Client: Which surface of the target does this nanobody cover? The target is ClpS, the bacterial adapter protein for the ATP-dependent Clp protease.

Target sequence: MSEWQQDPQHDFESHVEEDLQEPPMYKVLLHNDDYTTMDFVVEILQRVFNKSHSEAVRIMLNVHHNGIGVCGIYPAEVAETKVAMVHHLARQNGYPLRCSMEEA

Starting nanobody: QVQLVESGGGLVRPGGSLRLSCAASGSTSSIVAMGWYRQAPGKQRELVARIYDIGSTVYADSVKGRFTISRDNAKNAVYLQMNSLKPEDTAVYYCNAVAKYGYPVDYWGQGTQVTVSS

The predicted pose of the binder on its target:
């Protein structure tokens, strides 16, 4: 009645997983509004996201035309810092510019 | 197009007051915000105050409680009442307007000097 055989109910191979997770990456996004000027958005993209002028203009036009523009892709901690820097600079200039992050 | 003309700058003792004025002309119906920036020698230009078309206001922390921005829509003008002035307030003050022609664009005045010194 009792027989010791391999018991698939307790497959420990499925429980011994190496940590193979890479850190998730996040898009950092700028959102269009009716008050934040084109020049300020370009300035943000250059100062915070290290974009060339031509890249900054292209992203700014995406924000204006599409409502949203991707500023870059970063690990979570870096993306959070970029979001905070944008909001700080925008509020120092009285602009309602919104910056967000979402998993890429 | 929007043109901005500032006035009201000058020399004042610490603790004194000044009122800056900025008159807007041209396509003023497109203006969605007006405000004041300042630039001291060797420093970057910084926002002082902004007033939006909906009436809300924003102030730099360094001027809260001392400066008041207001607007006269009939005259297309914005004012900055500057009380309890300090030497640190010494700067060129620039009127700014944000006008939206599809997208928001800045317009700037030529600036007016404010000097706070004994």
């Amino acid at each position: 009645m009792s027989e010791w055989q391999q018991d698939p109910q307790h497959d420990f191979e499925s429980h011994v997983e190496e940590d193979l997770q890479e850190p998730p990456m996040y898009k950092v996004l700028l959102h269009n509004d009716d008050y934040t000027t084109m020049d300020f958005v370009v300035e943000i993209l250059q100062r915070v996201f290290n974009k060339s002028h031509s890249e900054a203009v292209r992203i700014m036009l995406n924000v204006h035309h599409n409502g949203i523009g991707v500023c870059g892709i970063y690990p979570a901690e870096v993306a959070e810092t970029k979001v905070a820097m944008v909001h700080h600079l925008a509020r120092q200039n009285g602009y309602p510019l919104r910056c967000s992050m979402e998993e890429a | 197009q929007v043109q901005l003309v500032e006035s009201g700058g000058g020399l004042v003792r610490p603790g004194g007051s000044l009122r800056l004025s900025c008159a807007a002309s041209g396509s003023t119906s497109s203006i969605v915000a007006m405000g004041w920036y300042r630039q001291a020698p060797g420093k970057q230009r910084e926002l002082v105050a902004r007033i939006y078309d909906i009436g809300s206001t924003v102030y730099a922390d360094s001027v809260k409680g001392r400066f008041t921005i207001s607007r006269d829509n009939a005259k297309n003008a914005v004012y900055l009442q500057m009380n309890s002035l300090k030497p640190e307030d010494t700067a060129v003050y620039y009127c700014n307007a944000v006008a939206k022609y599809g997208y928001p664009v800045d317009y700037w005045g030529q600036g007016t000097q404010v000097t706070v010194s004994s």

Consultant: It covers two ClpS loops, around Tyr35 and Gly94, and the neighboring helix residues Met38, His64, Gln92 and Asn93. Numbering is sequential along each chain, without an antibody scheme. All structures and changes in binding here are predictions, not measurements. Each step modifies the parent sequence, meaning the best design so far.

Client: What does V32D+D106E do, in CDR1 and CDR3?

Consultant: It is strongly disfavored by the calculation. In the parent sequence, Val32 rests against target Tyr35, and Asp106 hydrogen-bonds to target Thr37 and Tyr95. The variant has no reliable placement. A charge against the aromatic ring or a longer acid near target Asp39 could be responsible.

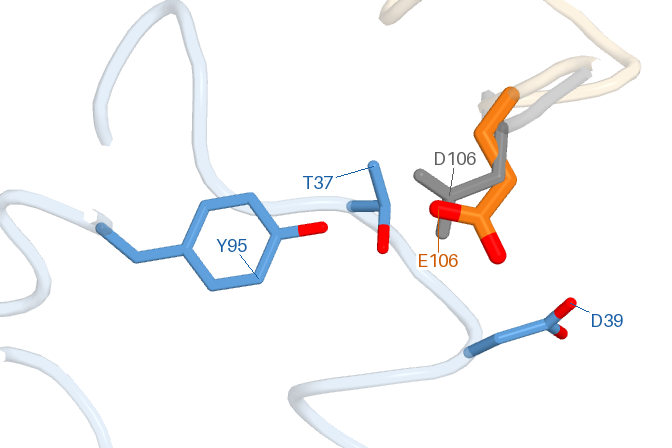
D106E overlaid on the earlier pose near target Thr37, Asp39 and Tyr95, with the old side chain gray, the new one orange and target residues blue. Dashes in these pictures mark polar contacts in a single prediction; the text goes by what most predictions agree on, which may be fewer bonds.

Client: And R50Q+P104I, in CDR2 and CDR3?

Consultant: It underperforms badly in silico. Binder Arg50 normally hydrogen-bonds to the target's Asn93 backbone, while Pro104 lies along target residues Asp34 to Thr37. No convincing complex emerges; glutamine may fall short, or branched isoleucine may crowd the loop.

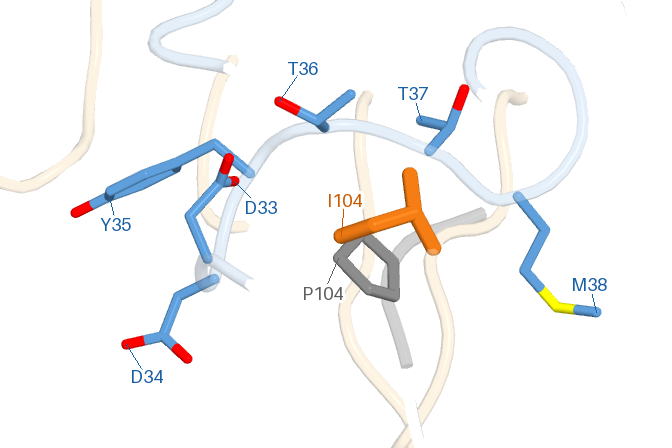
P104I overlaid on the earlier pose, along target Asp33 to Met38.

Client: What about Y52I+Y103W+D106R?

Consultant: The calculation heavily disfavors it. The substitutions replace Tyr52 on target Tyr35, Tyr103 on target Met38 and His64, and the acid beside target Thr37. Without a dependable pose, the changes in shape, bulk and charge cannot be separated.

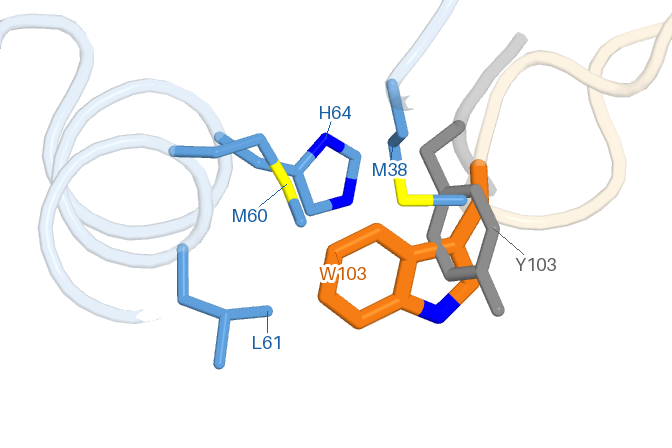
Y103W beside target Met38, Met60, Leu61 and His64.

Client: How does R50E+K100F fare?

Consultant: It underperforms by a wide margin in silico. Phenylalanine cannot keep Lys100's salt bridge to target Asp34, and glutamate cannot donate Arg50's hydrogen bond. Either might explain why the docking becomes uncertain.

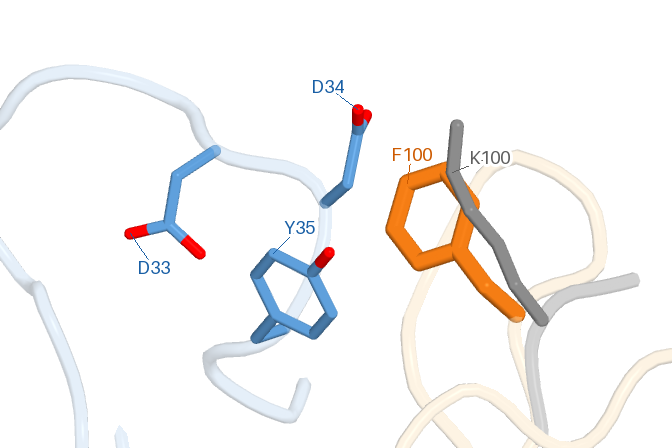
K100F overlaid on the earlier pose, near target Asp33, Asp34 and Tyr35.

Client: And V32I+Y52F+I54V, across CDR1 and CDR2?

Consultant: It comes out about level in silico, so the parent sequence stays. Ile32 and Phe52 still lean on target Tyr35, and position 54 still only grazes it. Tyr52's hydrogen bond to the target's Gly94 backbone disappears, suggesting that the hydroxyl is dispensable.

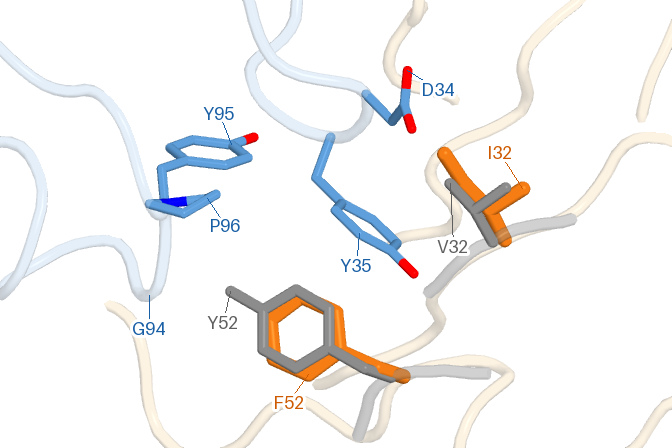
Y52F+V32I near target Tyr35, Gly94 and Tyr95.

Client: What comes of D53A+K100R+P104A?

Consultant: It is sharply disfavored by the calculation. The alanines remove the group through which Asp53 hydrogen-bonds to target Tyr35 and the proline ring lying against that loop, although arginine keeps the charge at 100. No trustworthy pose shows which matters.

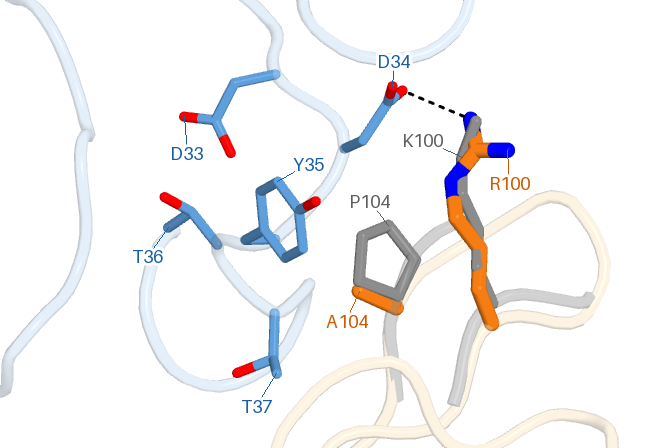
P104A+K100R along target Asp33 to Thr37.

Client: And Y52Q+P104S?

Consultant: This pair greatly underperforms in silico. Two rings that lie against the target's Tyr35 loop give way to polar side chains. Lost packing is plausible, but the new contacts are too uncertain to read.

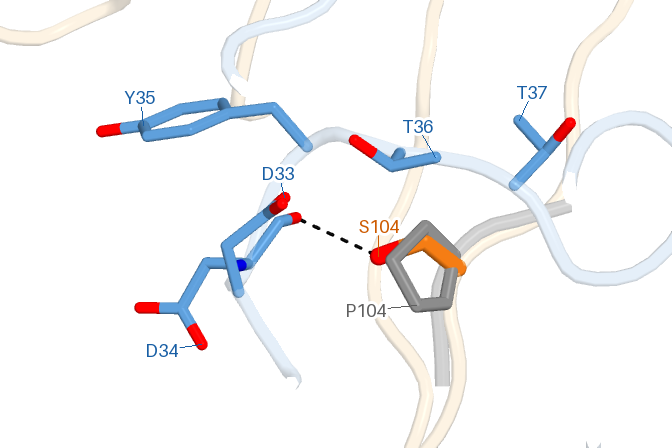
P104S along target Asp33 to Thr37.

Client: What about V98I+Y103V+P104N, all in CDR3?

Consultant: It is favored by the calculation and becomes the parent sequence. Asn104 hydrogen-bonds to the target backbone at Asp33, Asp34 and Thr36, which proline's side chain cannot do, and keeps the backbone bond to Met38. Ile98 reaches target Tyr95 as well as Thr37, and Val103 still covers target Met38 and His64.

Some contacts go, including Asp106's hydrogen bond to target Thr37 and Arg50's packing against target Tyr95. The amide's fit to the loop may outweigh these losses, though no substitution is isolated.

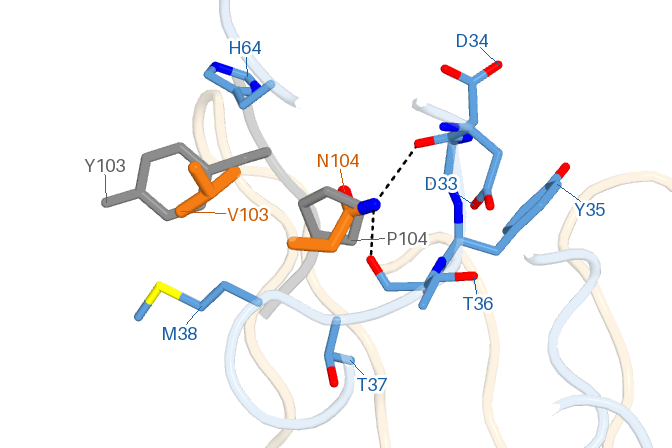
P104N+Y103V with target Asp33 to Met38 and His64.

Client: From there, what does V32T+V103G+N104Q do?

Consultant: It underperforms in silico. Thr32 still meets target Tyr35, but Gly103 hardly reaches target Met38 and His64. The longer Gln104 keeps the bonds to target Asp33 and Asp34 while losing that to Thr36. Thinner packing and poorer amide placement may both contribute.

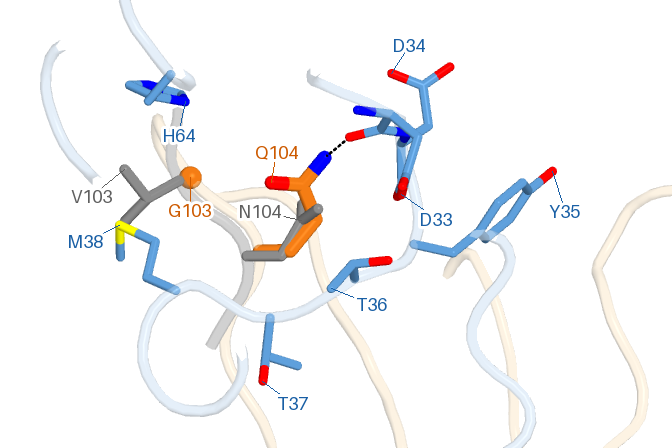
N104Q+V103G with target Asp33 to Met38 and His64.

Client: And Y52Q+D53L+I98L?

Consultant: The calculation strongly disfavors it. Leu53 cannot hydrogen-bond to target Tyr35, Gln52 offers that ring less nonpolar surface, and Leu98 shifts the branching beside target Thr37 and Tyr95. These remain possible causes, since the variant finds no clear placement.

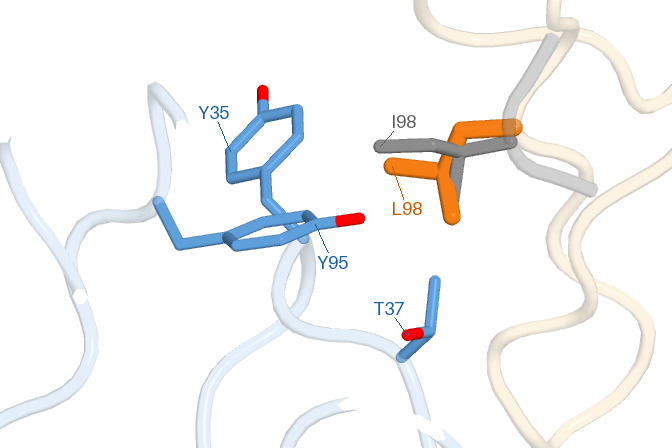
I98L near target Tyr35, Thr37 and Tyr95.

Client: How about Y52L+I54T, in CDR2?

Consultant: It outperforms the parent sequence in silico, and both substitutions carry forward. Leu52 keeps the contact with target Tyr35 while giving up the bond to Gly94, and Thr54, like isoleucine, only brushes that tyrosine. The contacts don't explain the gain; perhaps leucine fits better, or threonine suits the interface's edge.

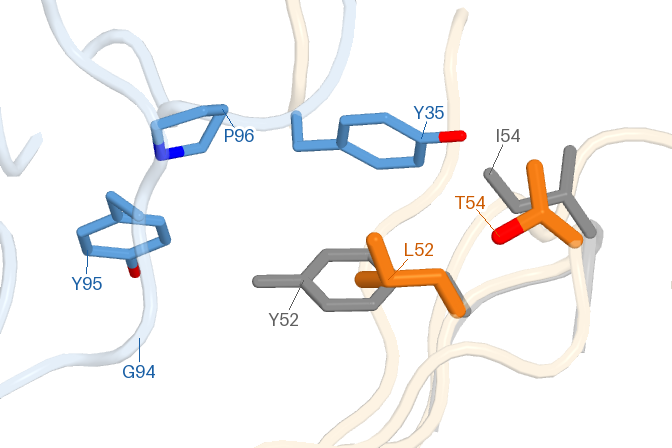
Y52L+I54T near target Tyr35, Gly94, Tyr95 and Pro96.

Client: What does G102S+D106N do in CDR3?

Consultant: It underperforms severely in silico. That is despite new hydrogen bonds from Ser102's backbone to target His64 and from Asn106 to target Thr37. Binder Ile98 and Asn104 both lose their packing against target Tyr35, so CDR3 may sit less well overall.

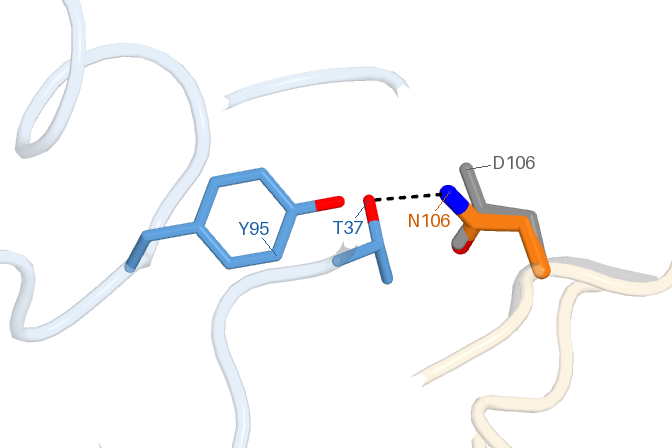
D106N beside target Thr37 and Tyr95.

Client: And V32L+A33Y, in CDR1?

Consultant: It is heavily disfavored by the calculation. Binder Val32 sits against target Tyr35, and Ala33 just skims it. Enlarging both may overcrowd that ring, though there is no reliable complex to confirm it.

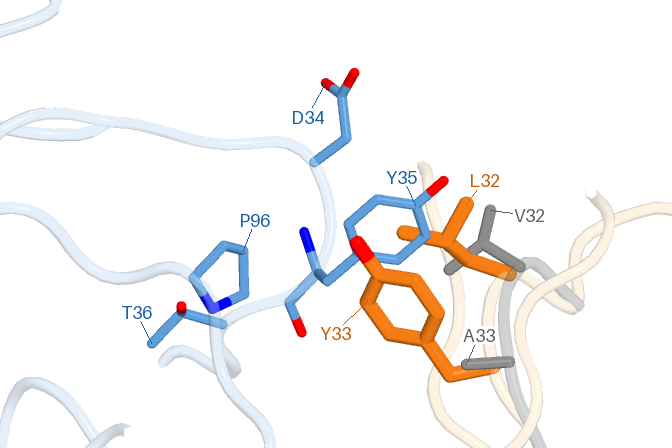
A33Y+V32L overlaid on the earlier pose, near target Asp34, Tyr35, Thr36 and Pro96.

Client: What about T54S+N104P?

Consultant: It markedly underperforms in silico, with no settled pose. Restoring proline removes the amide that bonds to the target's loop backbone. With position 54 so peripheral, I suspect that loss, although the starting design does accommodate proline.

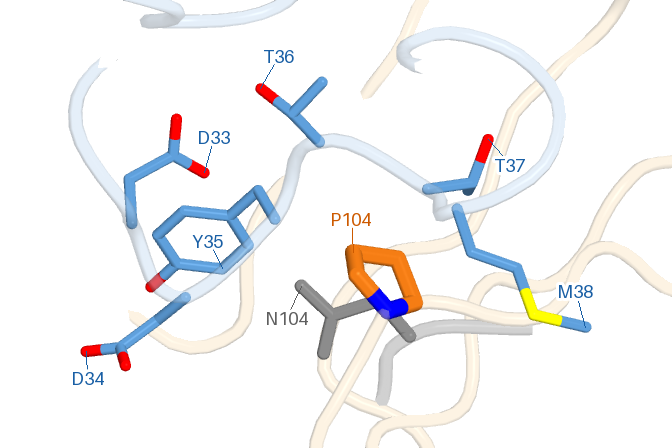
N104P overlaid on the earlier pose, along target Asp33 to Met38.

Client: And G102A+D106K?

Consultant: The calculation disfavors it by a large margin. A long cation replaces the short acid against target Thr37, and alanine restricts the binder's backbone near target His64. Either could disturb CDR3, but the variant's position is unresolved.

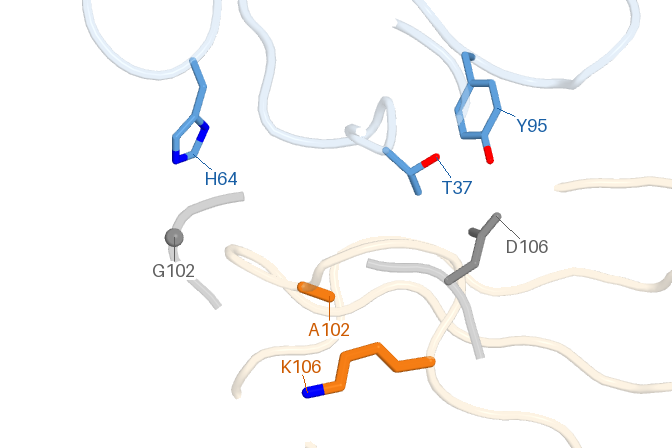
D106K+G102A with target Thr37, His64 and Tyr95.

Client: How does G102Y+V103T fare?

Consultant: It is disfavored by the calculation. Tyr102 gains packing and hydrogen bonds with target His64 and His65, and Thr103 keeps valine's partners. However, Asn104 stops packing against target Tyr35 and Thr37, binder Tyr37 loses its bond to target Asn93, and Asp106 nears the like-charged target Asp39. Gains at the rim appear to cost contact at the center.

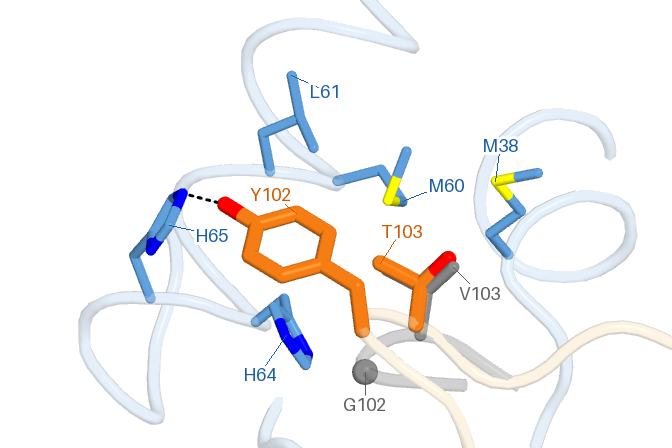
V103T+G102Y near target Met38, His64 and His65.

Client: What about L52K+V105G?

Consultant: It underperforms drastically in silico. Lysine brings a charge to where Leu52 meets target Tyr35. Val105 has only glancing contact with target Thr37 and Met38, but glycine could loosen CDR3. With no credible pose, both are conjecture.

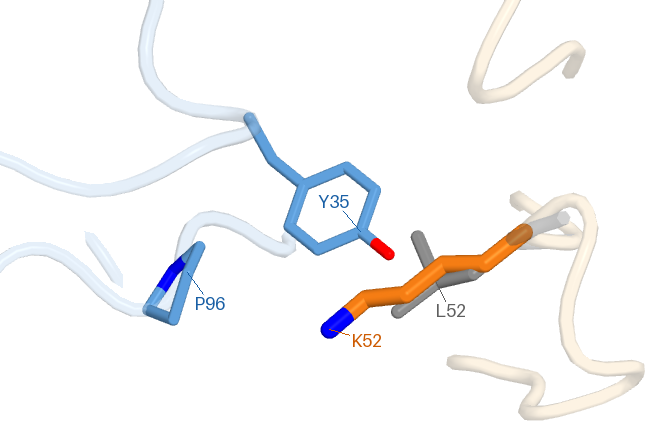
L52K overlaid on the earlier pose, beside target Tyr35 and Pro96.

Client: And I98T+V105I?

Consultant: It is strongly disfavored by the calculation. Thr98 keeps target Thr37 but loses Tyr35, Asn104 also comes off that tyrosine, and Ile105 makes no lasting contact. Binder Arg50 switches from the target's Asn93 backbone to those of Tyr35 and Gly94, which apparently fails to make up for the lost packing.

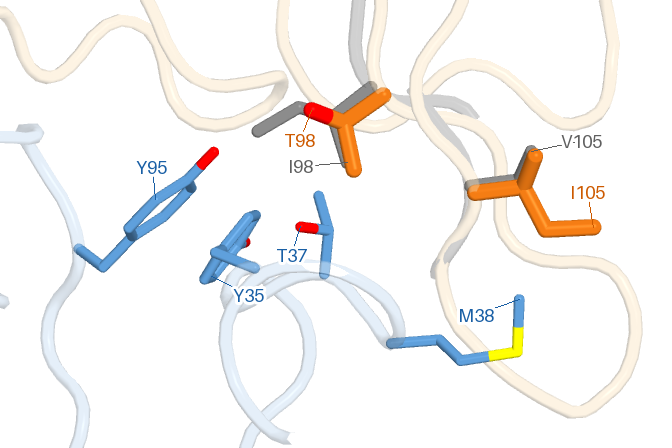
I98T+V105I with target Tyr35, Thr37, Met38 and Tyr95.

Client: Which design is best overall?

Consultant: The one carrying Y52L+I54T+V98I+Y103V+P104N. It far outperforms the starting nanobody in silico, with moderate confidence in its modelled interface.

Final sequence: QVQLVESGGGLVRPGGSLRLSCAASGSTSSIVAMGWYRQAPGKQRELVARILDTGSTVYADSVKGRFTISRDNAKNAVYLQMNSLKPEDTAVYYCNAIAKYGVNVDYWGQGTQVTVSS

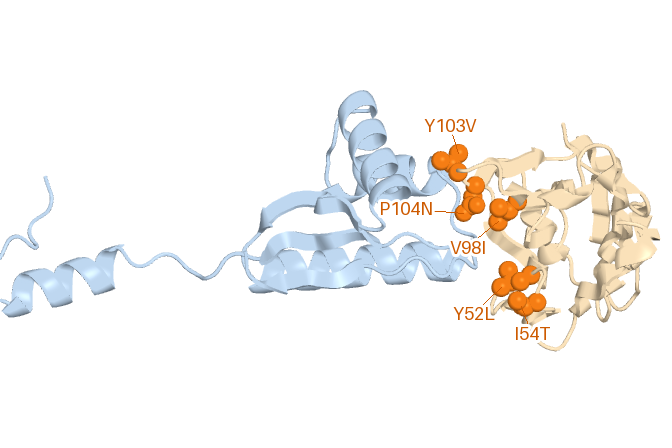
The whole final complex, with ClpS pale blue, the nanobody pale orange and side chains that differ from the start as orange spheres.

Client: So what does this target want from a binder?

Consultant: Since the substitutions come in groups, individual preferences are inferred. The predictions favor surrounding target Tyr35 with moderately sized nonpolar side chains, here Val32, Leu52 and Ile98, plus a hydrogen bond from Asp53, with threonine acceptable at peripheral position 54. They favor a short amide, Asn104, against that loop's backbone, and a compact hydrophobe, Val103, against target Met38 and His64.

The best design also retains Lys100 paired with target Asp34, Asp106 against target Thr37, and binder Tyr37, Leu47, Arg50 and Val58 along target Gln92 to Gly94.

The predictions disfavor combinations that put charge at binder positions 32 or 52, enlarge 32 and 33 together, strip 103 or 105 to glycine, or replace Arg50, Asp53, Lys100, Gly102 or Asp106. They also favor preserving the packing around target Tyr35 over adding hydrogen bonds at its expense.